The target is a bacterial SRPBCC family protein.

Target sequence: MERFIQSKIKLDQTVEQTWKLISTPGMLEQVHPFCKENKVVFWGEQHEKKDLLIYLNGLEYYREFTSWNAFKGYELKIGKEKGKKSRVVWEISARQEKSELKITVFPYESDKISKLIYFWAFQFYIRPLLKRYLNNVLKGIKWHLDKNEKVPRNQFGTHPWFS

Starting nanobody, numbered sequentially along its chain: QVQLVESGGGLVQAGGSLRLSCAASGRTSSLYSMGWFRQAPGKEREFVAAIILSDGRTYYADSVKGRFTISRDNAKNTVYLQMNSLKPEDTAVYYCAALLGSVLDLFDLNGYEYWGQGTQVTVSS

Nothing here is measured in a lab: every structure and outcome is a computed prediction.

The first variant changes N to R at position 110 and G to R at position 111, both in the binder's CDR3 loop. N110 rests against the target's K82, and the G111 backbone hydrogen-bonds to the target's K80. If the binder takes on these changes, its engagement with the target will likely be severely impaired. No reliable bound arrangement emerges, perhaps because two large positive side chains now face lysines. The starting design remains the running best.

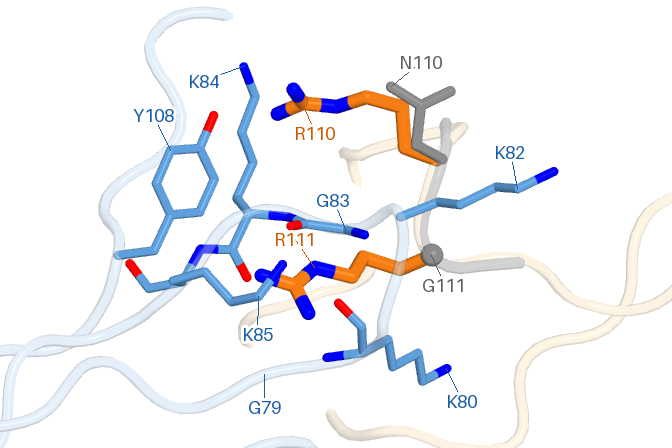
N to R at 110 and G to R at 111, overlaid on the earlier pose, with old side chains gray, new ones orange and target residues, including K80, K82 and K84, blue. In every panel, a dashed line is a polar contact in that particular model; the discussion ignores those that don't recur across predictions.

Next come L to S at position 104, F to V at 107 and E to P at 113, all in CDR3. L104 touches the target's I126, L130 and W161, F107 touches its S110 and I113, and E113 forms a salt bridge with its K80. The prediction marks this as probably a much worse binder. It has no dependable placement. Lost hydrophobic surface, a lost charge pair or proline's rigid backbone could each be responsible.

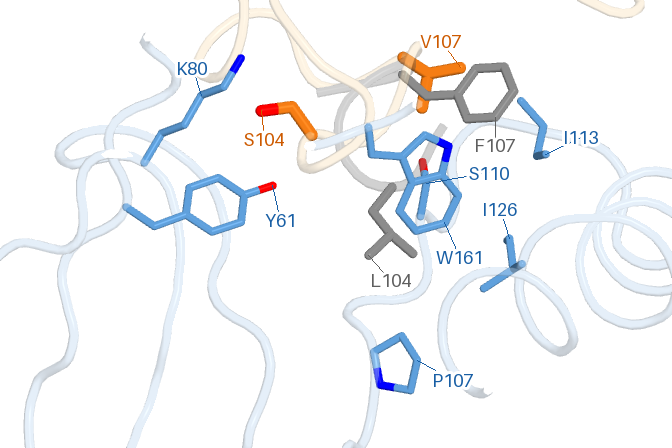
L to S at 104 and F to V at 107, overlaid on the earlier pose near target I113, I126 and W161.

Another variant pairs V to D at position 103 with F to V at 107. In CDR3, V103 lies against the target's I126 and W161, while F107 meets its S110 and I113. These changes leave the predicted hold on the target far looser than that of the running best. The complex becomes uncertain. Placing a charge among nonpolar side chains is probably costly, though the smaller residue at 107 may contribute.

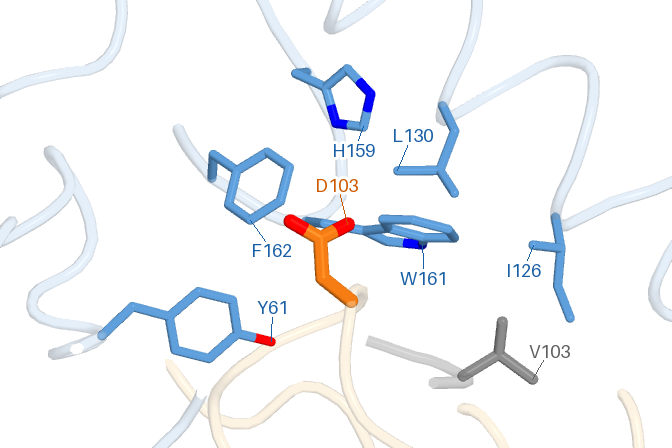
V to D at 103, overlaid on the earlier pose near target I126, L130 and W161.

Now R changes to S at position 57, in CDR2, and L to K at 99, in CDR3. R57 leans on the target's Y125, and L99 only grazes its K80. The pair of changes is predicted to help binding, and both enter the running best. S57 has no consistent partner, and K99 sits near the like charge of target K80. Elsewhere, binder N110 gains a hydrogen bond to the backbone of target K82, while binder D105 loses its hydrogen bond to target Y61 and its packing against K80. These contacts do not readily explain the gain.

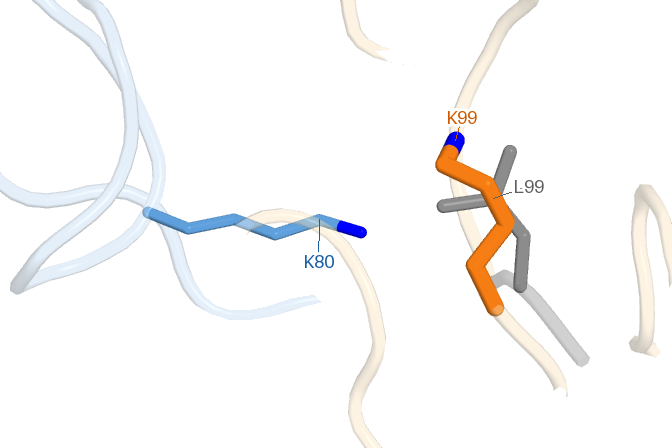
L to K at 99, beside target K80.

The next variant makes three CDR3 changes: G to D at position 101, N to S at 110 and G to S at 111. G101 brushes the target's L59 and W161, while N110 and G111 hydrogen-bond to its K82 and K80, respectively. With this variant, binding is expected to decrease sharply relative to the running best. No trustworthy contacts can be read. Glycine allows tight turns and close approaches, so replacing either one may distort the loop.

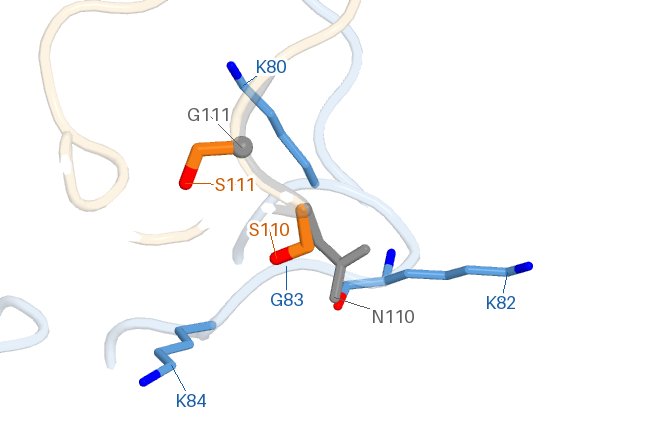
N to S at 110 and G to S at 111, overlaid on the earlier pose near target K80 and K82.

S to G at position 30, in CDR1, comes with D to T at 105, in CDR3. S30 just reaches the target's N57, and D105 forms a salt bridge with its K80. The binder with these changes is predicted to underperform the running best by a wide margin. Its position on the target is unresolved. Removing an acid near K80 is a plausible cause, but added flexibility in CDR1 cannot be excluded.

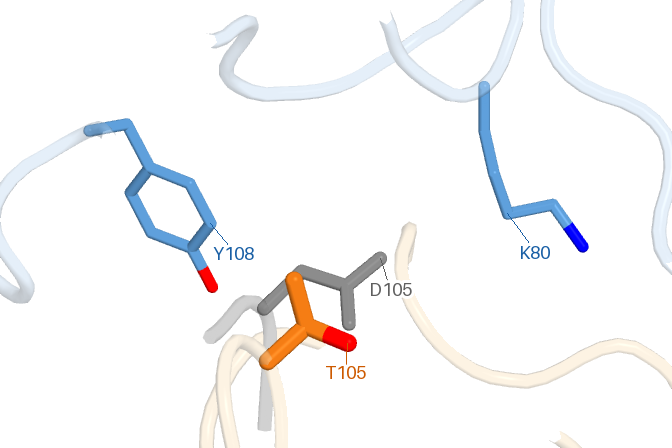
D to T at 105, with target K80 and Y108.

Consider L to Y at position 100 and S to D at 102. In CDR3, L100 touches the target's L59 and hydrogen-bonds through its backbone to target K80, while S102 sits against target W161. If the binder adopts both, its engagement will likely be greatly weakened. No convincing complex forms. Aspartate may be poorly suited to the tryptophan's ring, or tyrosine may crowd the space that leucine fills.

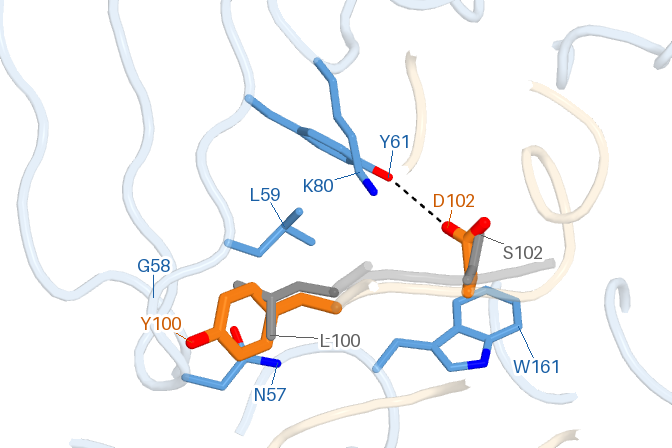
L to Y at 100 and S to D at 102, with target L59, K80 and W161.

The following variant changes V to R at position 103 and L to F at 104. In the running best, V103 contacts the target's Y125 and I126, and L104 contacts its P107 and I126. The computed verdict is a probably much poorer binder, without a settled placement. Like aspartate earlier, arginine brings a charge to a hydrophobic patch, which may be unfavorable. The rigid ring at 104 may also fit badly.

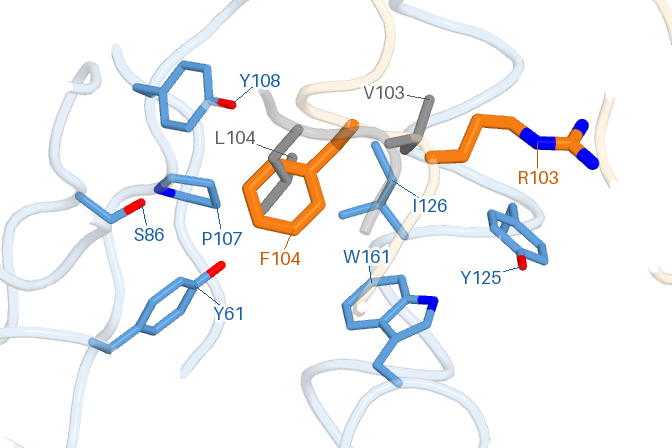
V to R at 103 and L to F at 104, with target P107, Y125 and I126.

Here the changes are S to M at position 102, F to E at 107 and D to Y at 108. S102 touches the target's W161, F107 lies across its S110, K112 and I113, and D108 hydrogen-bonds to the backbone of its K84. Together they leave the modelled hold much looser than that of the running best. The new contacts are unclear. Trading an aromatic ring for a charge beside target I113 could hurt, as could the extra bulk at 102 and 108.

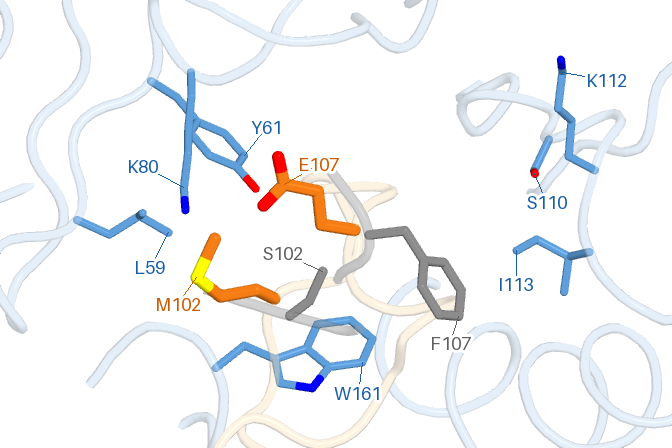
S to M at 102 and F to E at 107, with target K112, I113 and W161.

Another combination is L to F at position 100, L to A at 104 and D to A at 108. L100 meets the target's L59 and K80, L104 its P107 and I126, and D108 its K84. These changes are predicted to hurt binding badly. The binder finds no reliable seat, possibly because the alanines are too short to preserve the packing of the residues they replace.

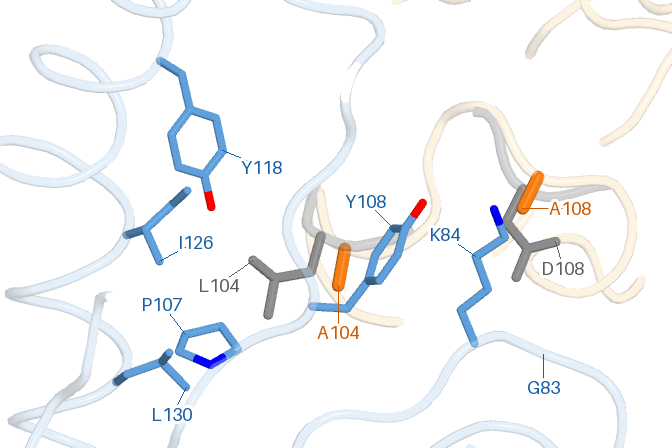
L to A at 104 and D to A at 108, overlaid on the earlier pose near target K84, P107 and I126.

Next, S changes to R at position 30 and V to F at 103. S30 makes only glancing contact with the target's N57, and V103 rests on its Y125 and I126. For this variant, binding is expected to increase relative to the running best, and both changes are carried forward. R30 now lies against target N57 and F103 reaches target A121, although binder D108 loses its hydrogen bond to target K84. Phenylalanine adds reach while staying nonpolar, which may suit this helical patch, but the longer arginine could share the credit.

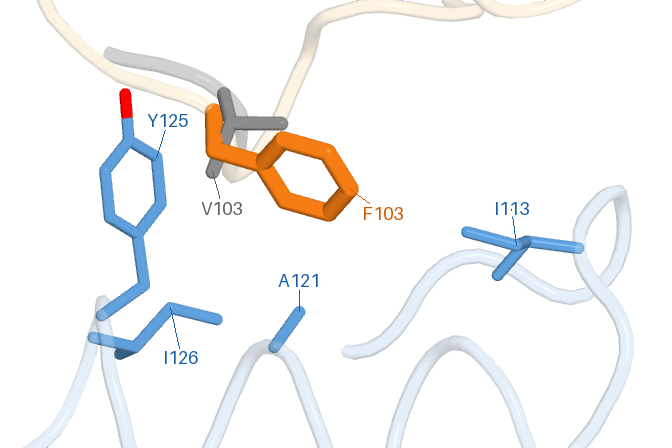
V to F at 103, with target A121, Y125 and I126.

Y to A at position 59, in CDR2, is then combined with D to N at 108. Y59 has no persistent target contact, and D108 now only skims the target's G83 and K84. The resulting binder is predicted to fall far short of the running best. No dependable complex appears, and such light contacts do not explain so large a loss. Y59 might support the binder's own loops, or the charge on D108 might attract nearby target lysines.

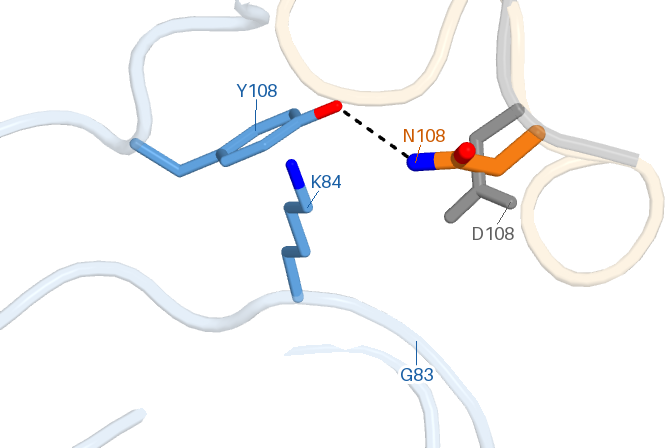
D to N at 108, with target G83, K84 and Y108.

A further variant changes S back to R at position 57, N to D at 110 and E to D at 113. S57 lacks a regular partner, N110 touches the target's K82 and hydrogen-bonds to its backbone, and E113 pairs with target K80. If the binder takes on all three, its engagement will likely be enhanced, and this becomes the running best.

R57 again meets target Y125. D110 rests against the target's K82 and G83 and forms a salt bridge with its K84, while D113 keeps the bridge to K80. Binder D108 gains bridges to the target's K84 and K112 and contact with its Y108, though binder D105 loses its bridge to K80. Better charge matching with the lysines is a likely reason, but no single change is isolated.

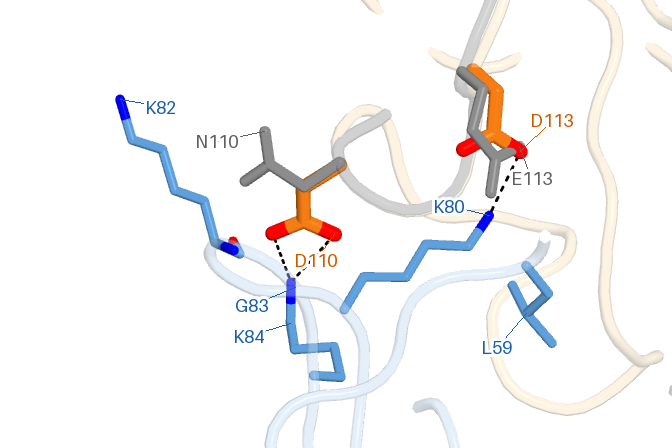
N to D at 110 and E to D at 113, with target K80, K82, G83 and K84.

Now take R to A at position 30 and F to L at 107. R30 contacts the target's N57, and F107 its K112 and I113. By prediction, this is probably a far worse binder. A30 scarcely reaches N57, while L107 keeps both partners. Binder L100 loses its hydrogen bond to target K80, and binder D108 stops packing against the target's K84 and Y108, the latter now touched by binder L104 and D105. The ring at 107 may help seat the whole loop, which would fit the earlier valine and glutamate variants, though shortening residue 30 may matter too.

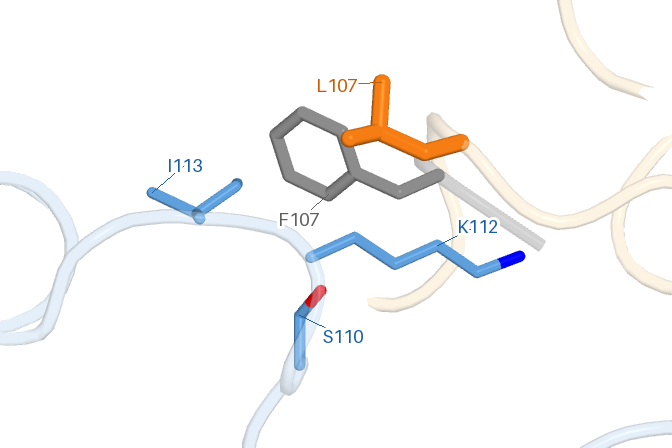
F to L at 107, with target S110, K112 and I113.

Another variant changes R to Y at position 57 and L to Y at 100. R57 touches the target's Y125, and L100 its L59 and K80. The changes leave the predicted hold looser than that of the running best, so neither is kept. Y57 finds no stable partner, Y100 preserves leucine's packing and backbone hydrogen bond, and binder D108 loses its packing against target K84. Because serine at 57 also gave up Y125 in a variant that improved, that lost contact is an incomplete explanation. Tyrosine at 100 may subtly shift CDR3.

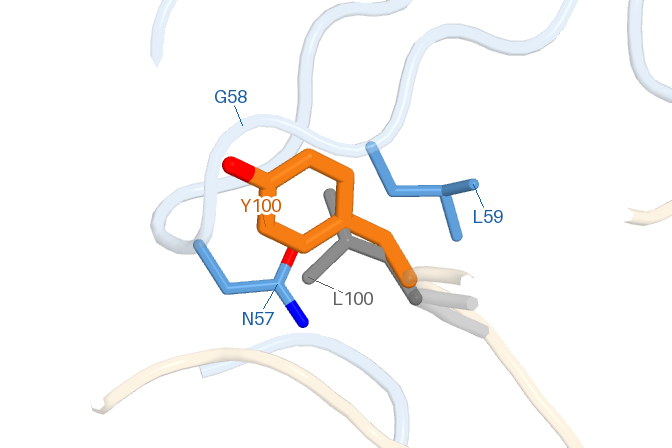
L to Y at 100, with target N57, G58 and L59.

The best design overall is: QVQLVESGGGLVQAGGSLRLSCAASGRTSRLYSMGWFRQAPGKEREFVAAIILSDGRTYYADSVKGRFTISRDNAKNTVYLQMNSLKPEDTAVYYCAAKLGSFLDLFDLDGYDYWGQGTQVTVSS

Relative to the start, it carries S to R at 30, L to K at 99, V to F at 103, N to D at 110 and E to D at 113. It is predicted to bind far better, with a confidently modelled interface.

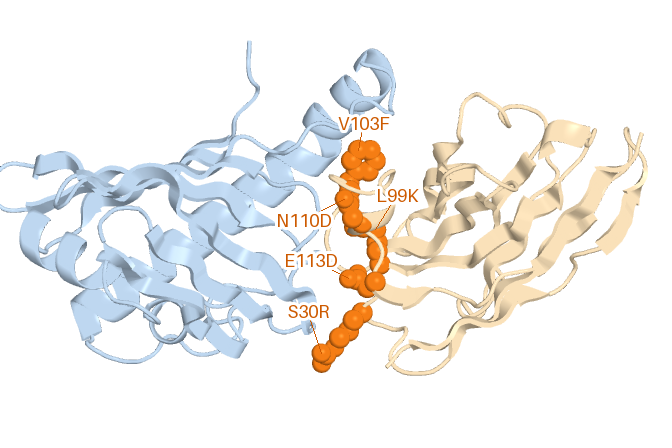
The whole final complex, with the target pale blue, the binder pale orange and side chains that differ from the start as orange spheres.

The predictions favor a binder whose CDR3 matches two kinds of target surface. The nonpolar surface takes hydrophobic side chains: L100 on the target's L59, F103 on its A121 and I126, L104 on its P107 and I126, and F107 on its I113 and neighboring K112. The lysine-rich surface takes acids: D108 pairs with the target's K84 and K112, D110 with its K84, and D113 with its K80, which also bonds to the backbones of binder L100 and G111. Around these, binder Y32 and the small S102 meet target W161, while R30, R57 and Y59 reach the target's N57, Y125 and I117, respectively.

The predictions disfavor variants that put a charge at binder position 103, replace L104 or F107, remove the acid at 105 or 108, or place an aromatic ring at 100. The same goes for replacing G101, S102 or G111. Because every variant combines changes, these preferences are inferences, but together they favor keeping the loop's glycines, fitting its hydrophobic side chains closely and facing the target's lysines with negative charge.